The target was the single-stranded DNA-binding protein from Acidithiobacillus.

Target sequence: MFSKNNAEVIGFLGNDPEVRYSPSGNGVANLRVATSERRKNKDGDYEDHTEWHAVVVLGKQVEHVAKLRKGAYILVEGRLQTRKWQDKEGADRYTTEIVANRVGFLEKKSATDADNEPASEEEGF

Starting minibinder: GFIERQIENFSKNDLQRNIMQKLEMAKEDGMNEKDLKELKELLLEMYFDRELDFLKKNSNKSEKELKKLFFEISEEAVDKALEKVLSQ

This is the structural model for those sequences.
Amino acid sequence: MFSKNNAEVIGFLGNDPEVRYSPSGNGVANLRVATSERRKNKDGDYEDHTEWHAVVVLGKQVEHVAKLRKGAYILVEGRLQTRKWQDKEGADRYTTEIVANRVGFLEKKSATDADNEPASEEEGF
Amino acid sequence: GFIERQIENFSKNDLQRNIMQKLEMAKEDGMNEKDLKELKELLLEMYFDRELDFLKKNSNKSEKELKKLFFEISEEAVDKALEKVLSQ
Repeated sequence: MFSKNNAEVIGFLGNDPEVRYSPSGNGVANLRVATSERRKNKDGDYEDHTEWHAVVVLGKQVEHVAKLRKGAYILVEGRLQTRKWQDKEGADRYTTEIVANRVGFLEKKSATDADNEPASEEEGF
Repeated sequence: GFIERQIENFSKNDLQRNIMQKLEMAKEDGMNEKDLKELKELLLEMYFDRELDFLKKNSNKSEKELKKLFFEISEEAVDKALEKVLSQ
């Protein structure tokens, strides 16, 4: 049986990466990436819809993403994994993560590109 | 107690699977056994941090005590995850 699990997002980093290293230099990094698209609402007007993506980066490439800061323009390609967690009130919550195969750094051509930084997130992962 | 049972259920139902999948991905990317053992510990720390608000809300234990408890209870499930990845 064949199956495919692959996800790709191009967007902006919402917070500086949360990084941990092993003694050997491998690591784990958590990223939050915002993607936006314009959607037509019920009144016929266009509005921005922002989707937040939880990204986990593993291994040696963590060193490269650790230098990123909020607002970085990046490409992430990876595999989806959904985890269950409990919020402060004990309710079950589910977060779908992209476990990164690859993180690409994209060029910002002007100061106006920096104005597209995503809004702050409500809750962490 | 309550918090111990919640950690045990989390480790058996979610943590073992989630850590195993990440270790499998790392192994496929060429990480050797020594590095996988270290990554396992980093992942366990990451999952503890993700659960900390819940644990603090439901216990009067300090963060240090909660971390010790979380690691002790989760050890068997997480070690089984690594063992399975290494046996593949």

Every structure and every effect on binding described here came from computation, not from an experiment.

The first round put methionine in place of Glu38, on the binder's second helix. The starting design, the initial reference, had no reliable placement on the target and so no contacts to read. Against it, the variant was predicted to bind more weakly. Its placement was also uncertain, leaving the loss unexplained.

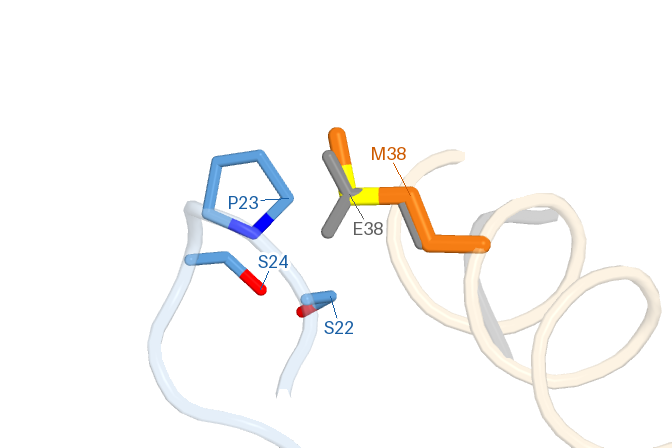
Binder Glu38 (gray) and its replacement methionine (orange), with target Ser22, Pro23 and Ser24 (blue). Only one of the repeated predictions is pictured each time, with dashes for its possible hydrogen bonds; only those that persist from model to model count as bonds in the text.

Next came threonine in place of Asp49, on the same unplaced helix. Relative to the reference, it was expected to bind worse. Again, no dependable contacts emerged to say why.

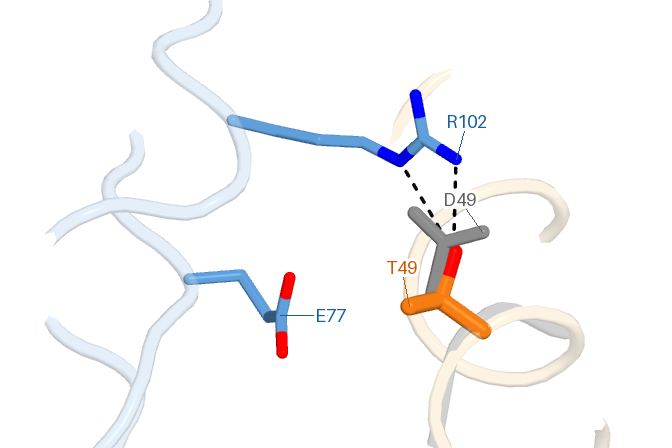
Threonine in place of Asp49, with the old binder laid onto the new pose, near target Glu77 and Arg102.

Round three tried phenylalanine in place of Leu42, another second-helix residue without established contacts. This was a predicted downgrade, with the complex still too uncertain to interpret.

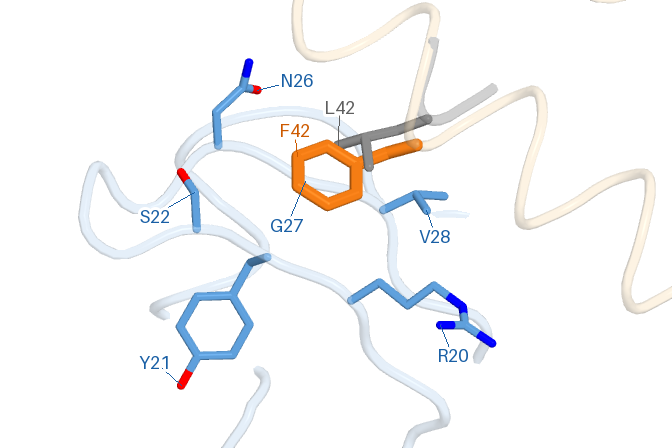
Phenylalanine in place of Leu42, with target Arg20, Tyr21, Gly27 and Val28.

On the first helix of the still unplaced starting design, tyrosine went in place of Lys22. Computed binding was far higher, and the variant became the reference. The binder now had a defined position, with Tyr22 resting against target Val56 and Leu58 and hydrogen bonding to target Glu97. That hydrophobic patch probably suited a ring much better than a charged lysine.

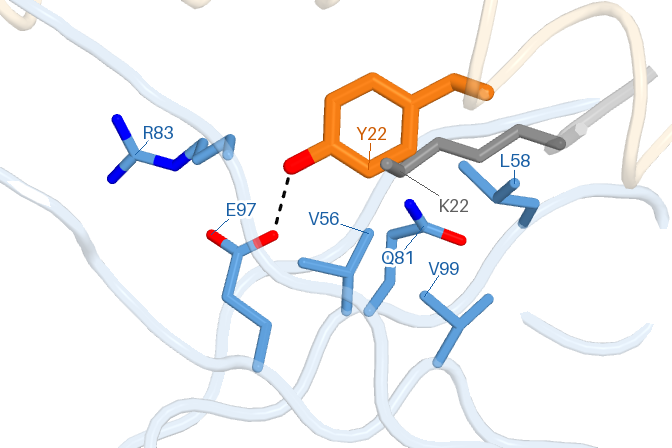
Tyrosine in place of Lys22, with target Val56, Leu58, Glu97 and Val99.

Round five put asparagine in place of Glu38, which now hydrogen bonded to target Ser22 and Ser24. The variant was predicted to bind far more weakly than the reference. The binder lost its defined position, perhaps because a shorter, neutral side chain could not hold both serine hydroxyls.

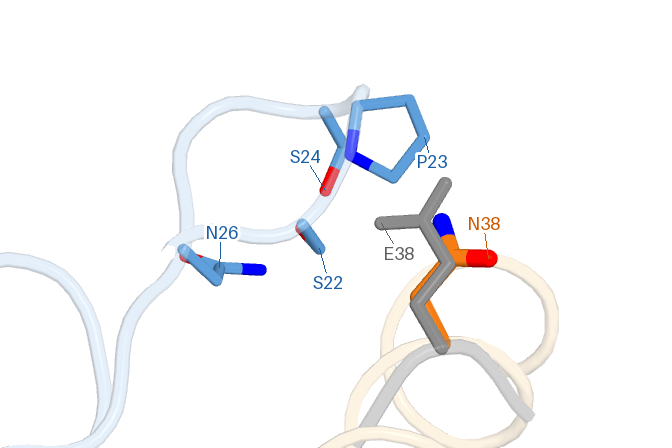
Asparagine in place of Glu38, with target Ser22, Ser24 and Asn26.

Aspartate then went in place of Glu28, a first-helix residue salt-bridged to target Arg79. It was expected to bind about as well as the reference, and was not kept. The shorter acid made no lasting contact, suggesting that the bridge contributed little.

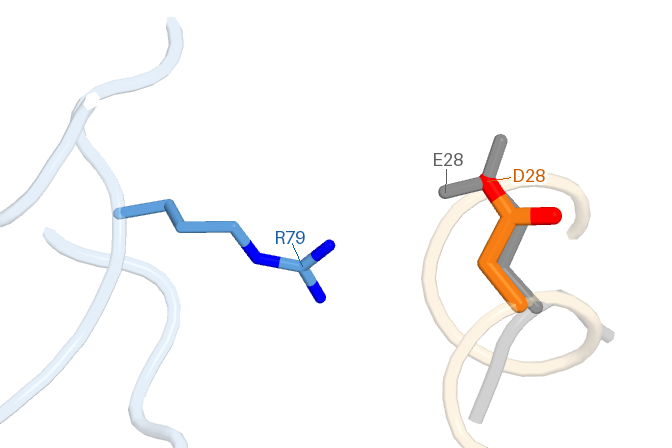
Aspartate in place of Glu28, with target Arg79.

Round seven tried tryptophan in place of Met46, which grazed target Arg20, Val28 and Asn30 from the second helix. The edit amounted to a modelled downgrade. Tryptophan did settle against Val28 and Asn30, so the contacts did not explain the loss.

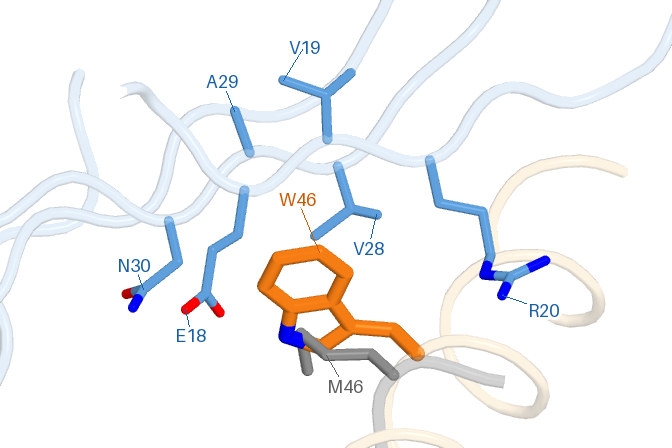
Tryptophan in place of Met46, with target Arg20, Val28 and Asn30.

On the first helix, glutamine went in place of Asn18, which hydrogen bonded to the backbone of target Lys84. Predicted binding held about steady, and the reference stayed. Glutamine kept that bond and leaned on target Arg83, apparently to little benefit.

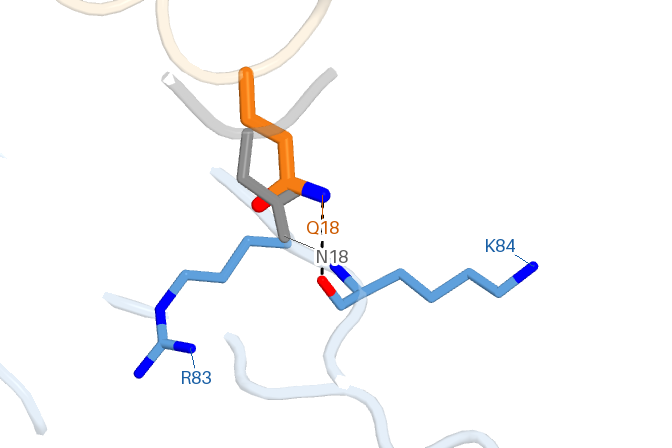
Glutamine in place of Asn18, with target Arg83 and Lys84.

One helical turn away, glutamate went in place of Asp14, which lay against target Trp85 and hydrogen bonded to the backbone of target Gln86. Variant and reference were computed to bind about the same, so Asp14 stayed. Glutamate only brushed this stretch of the target, implying that the original contacts were dispensable.

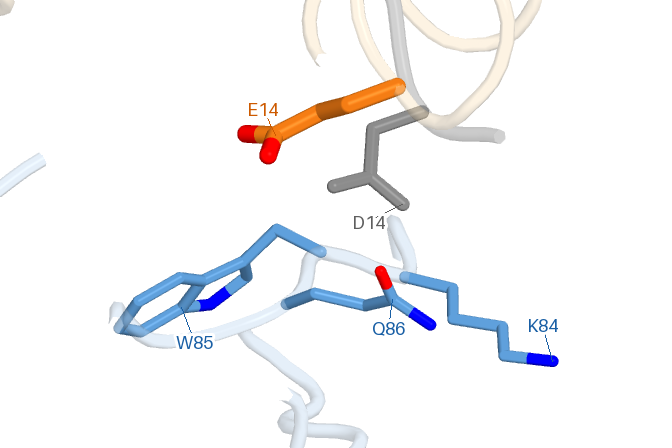
Glutamate in place of Asp14, with target Lys84, Trp85 and Gln86.

Round ten combined aspartate in place of Asn18 with isoleucine in place of Leu42. Asn18 had its bond to the target's Lys84 backbone, while Leu42 lay across target Arg20, Tyr21, Ser22, Gly27 and Val28. The pair was predicted to bind better, and both edits entered the reference.

Asp18 only skimmed target Arg83, and Ile42 touched target Arg20 and Gly27. Nearby, binder Glu38 gained a hydrogen bond to target Asn26, and binder Leu39 met Gly27. The second helix may have seated better, but neither edit could be credited alone.

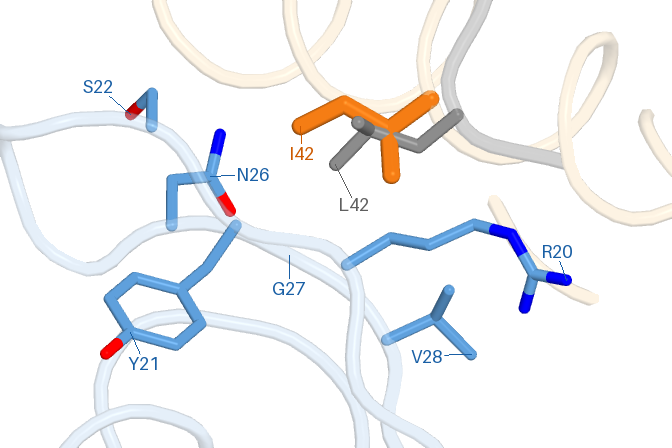
Isoleucine in place of Leu42, with target Arg20, Ser22, Asn26 and Gly27.

Another pair followed: leucine in place of Glu38, and leucine back in place of Ile42. Glu38 hydrogen bonded to target Ser22, Ser24 and Asn26, while Ile42 touched target Arg20 and Gly27. Together the edits were a large predicted downgrade. Leu42 regained most of its earlier contacts, and Leu38 merely rested on Ser22. Losing the glutamate's hydrogen bonds was a likely cause, though the round did not separate the edits.

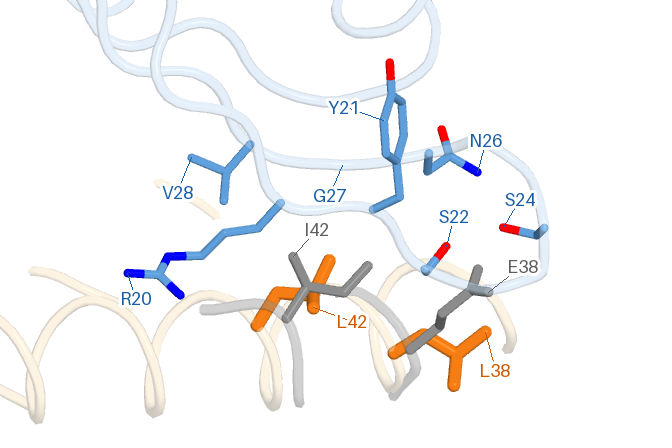
Leucines in place of Glu38 and Ile42, with target Arg20, Ser22, Ser24 and Asn26.

Round twelve put phenylalanine in place of Gln21, a first-helix residue lying against target Gln81. Modelled binding was higher, and the edit was carried forward. The ring kept that contact and reached target Arg79 and Val99, probably burying the valine and the carbon-rich stems of its polar neighbours. Binder Asp18 also gained a hydrogen bond to Gln81.

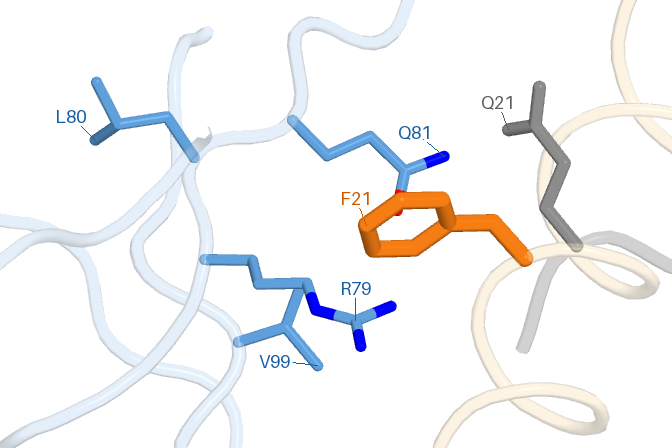
Phenylalanine in place of Gln21, with target Arg79, Gln81 and Val99.

Glutamate then went in place of Ile42, which by now sat against target Arg20, Gly27 and Val28. The variant was predicted to bind far more weakly than the reference. Glu42 lay against target Tyr21 and Ser22 instead, with no salt bridge to Arg20, and binder Glu38 lost its bond to target Asn26. A charge seemed poorly suited to the nonpolar surface that isoleucine had covered.

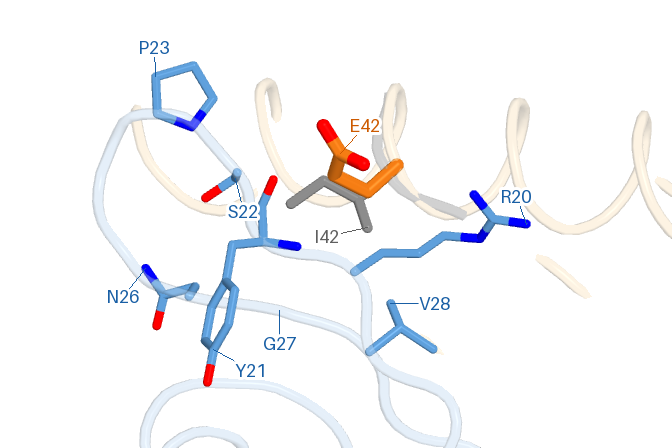
Glutamate in place of Ile42, with target Arg20, Tyr21, Ser22, Gly27 and Val28.

Round fourteen tried tyrosine in place of Asp29, a first-helix residue in faint contact with target Asn101. Relative to the reference, it was expected to bind worse. Tyrosine both pressed against Asn101 and hydrogen bonded to it, so the contacts offered no reason for the decline.

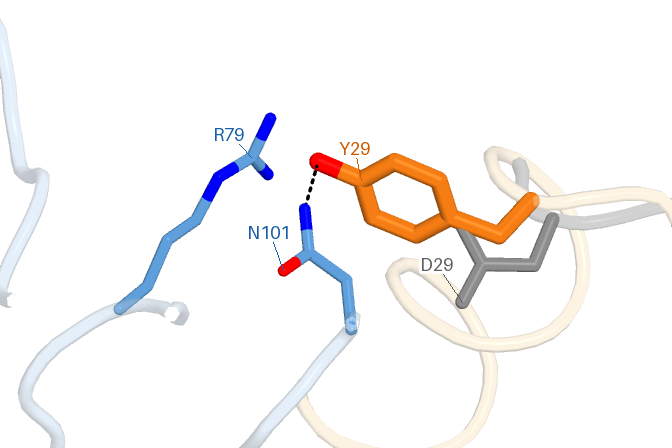
Tyrosine in place of Asp29, with target Arg79 and Asn101.

Next came methionine in place of Tyr22, which covered target Val56, Leu58 and Val99 and hydrogen bonded to target Glu97. This was a predicted upgrade and became the reference. Methionine kept the hydrophobic contacts without the hydrogen bond, and binder Met25 reached target Asn101. A flexible, nonpolar fit apparently mattered more here than tyrosine's ring or hydroxyl.

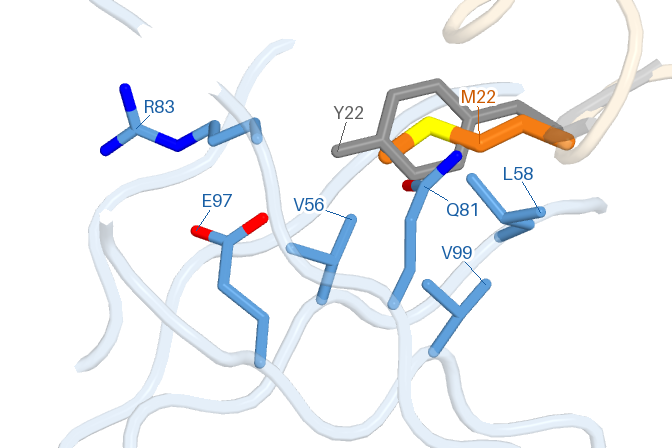
Methionine in place of Tyr22, with target Val56, Leu58, Glu97 and Val99.

Round sixteen put isoleucine in place of Glu38 and leucine in place of Arg50, both on the second helix. Glu38 still bonded to target Ser22, Ser24 and Asn26. Arg50 hydrogen bonded to target Asn30, formed a salt bridge with target Glu97, and lay against the target's similarly charged Arg83. Computed binding was far lower. The binder could no longer be placed reliably, plausibly because two polar anchors had gone at once.

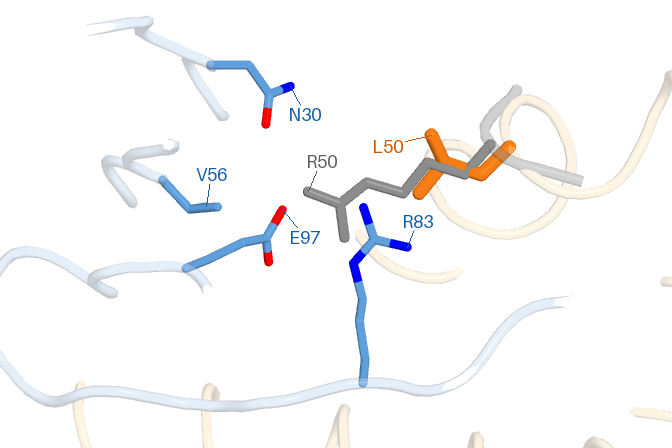
Leucine in place of Arg50, with target Asn30, Val56, Arg83 and Glu97.

Leucine in place of Arg50 was then tried alone, replacing the same partner of target Asn30, Arg83 and Glu97. The variant was predicted to bind more weakly than the reference. Leucine touched only Arg83, suggesting that arginine's polar bonds had outweighed any repulsion between the positive charges. The milder loss also implied that Ile38 had added to the previous round's damage.

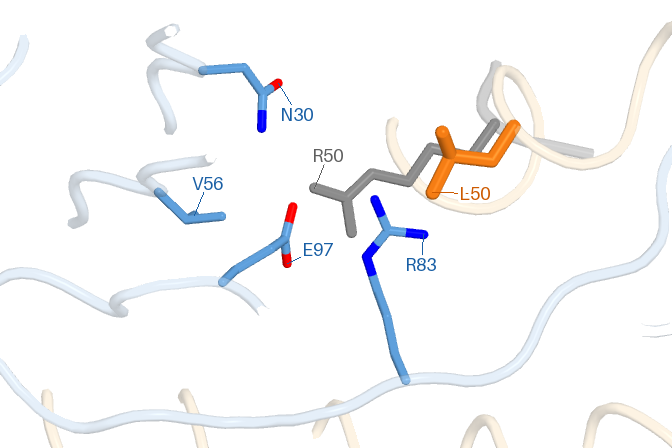
Leucine in place of Arg50, with target Asn30, Arg83 and Glu97.

Round eighteen put alanine in place of Glu45, a second-helix residue with no consistent target partner. It was expected to bind about like the reference, and was not kept. Alanine picked up contact with target Arg20 while binder Met46 lost it, possibly an even trade.

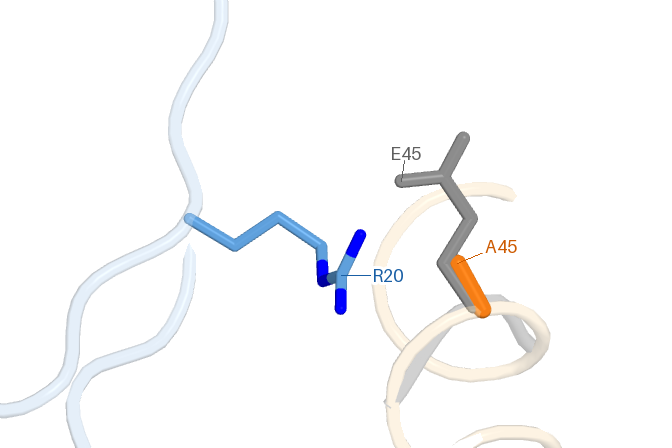
Alanine in place of Glu45, with target Arg20.

Glutamine then went in place of Met22, which nestled against target Val56, Leu58 and Val99. The edit was a large predicted downgrade. Glutamine hydrogen bonded to target Gln81 but lost Val56. Since the two side chains are similar in size, the likely cost was putting a polar amide on a hydrophobic patch.

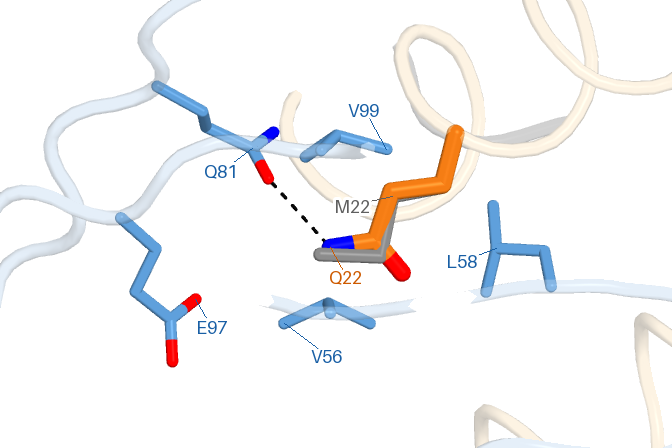
Glutamine in place of Met22, with target Val56, Leu58, Gln81 and Val99.

The best design was therefore the one from round fifteen, carrying Asp18, Phe21, Met22 and Ile42. It had a confidently modelled interface and was predicted to bind far better than the start.

Final sequence: GFIERQIENFSKNDLQRDIMFMLEMAKEDGMNEKDLKELKEILLEMYFDRELDFLKKNSNKSEKELKKLFFEISEEAVDKALEKVLSQ

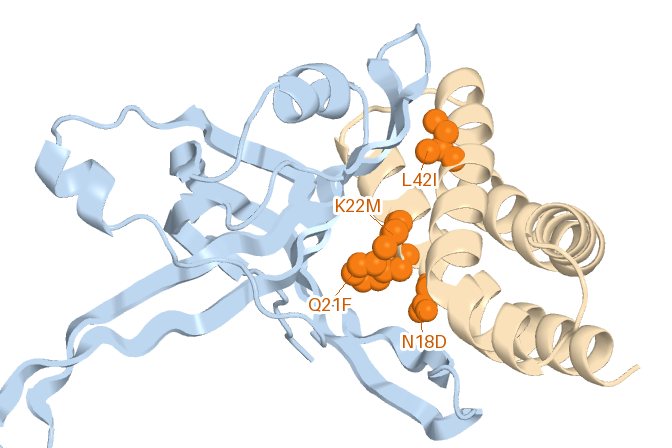
The final complex, with the target pale blue, the binder pale orange and the side chains that differ from the start as orange spheres.

On the binder's first helix, the predictions favored nonpolar cover for the target's strands. Position 22, facing target Val56, Leu58 and Val99, did best with methionine, followed by tyrosine, and poorly with lysine or glutamine. Beside it, position 21 benefited from an aromatic ring across target Arg79, Gln81 and Val99.

On the second helix, they favored a hydrophobic residue between two charged anchors: isoleucine at 42 against target Gly27 and Val28, glutamate at 38 for target Ser22, Ser24 and Asn26, and arginine at 50 for target Asn30 and Glu97. Every variant lacking Glu38 fared worse, whereas isoleucine's edge over leucine at 42 was never isolated. Binder positions 14, 18, 28 and 45 tolerated the modest edits tried.

The predictions argued against glutamate at 42, against stripping either anchor, and against large aromatic residues at 29 and 46, where extra contact came with weaker modelled binding.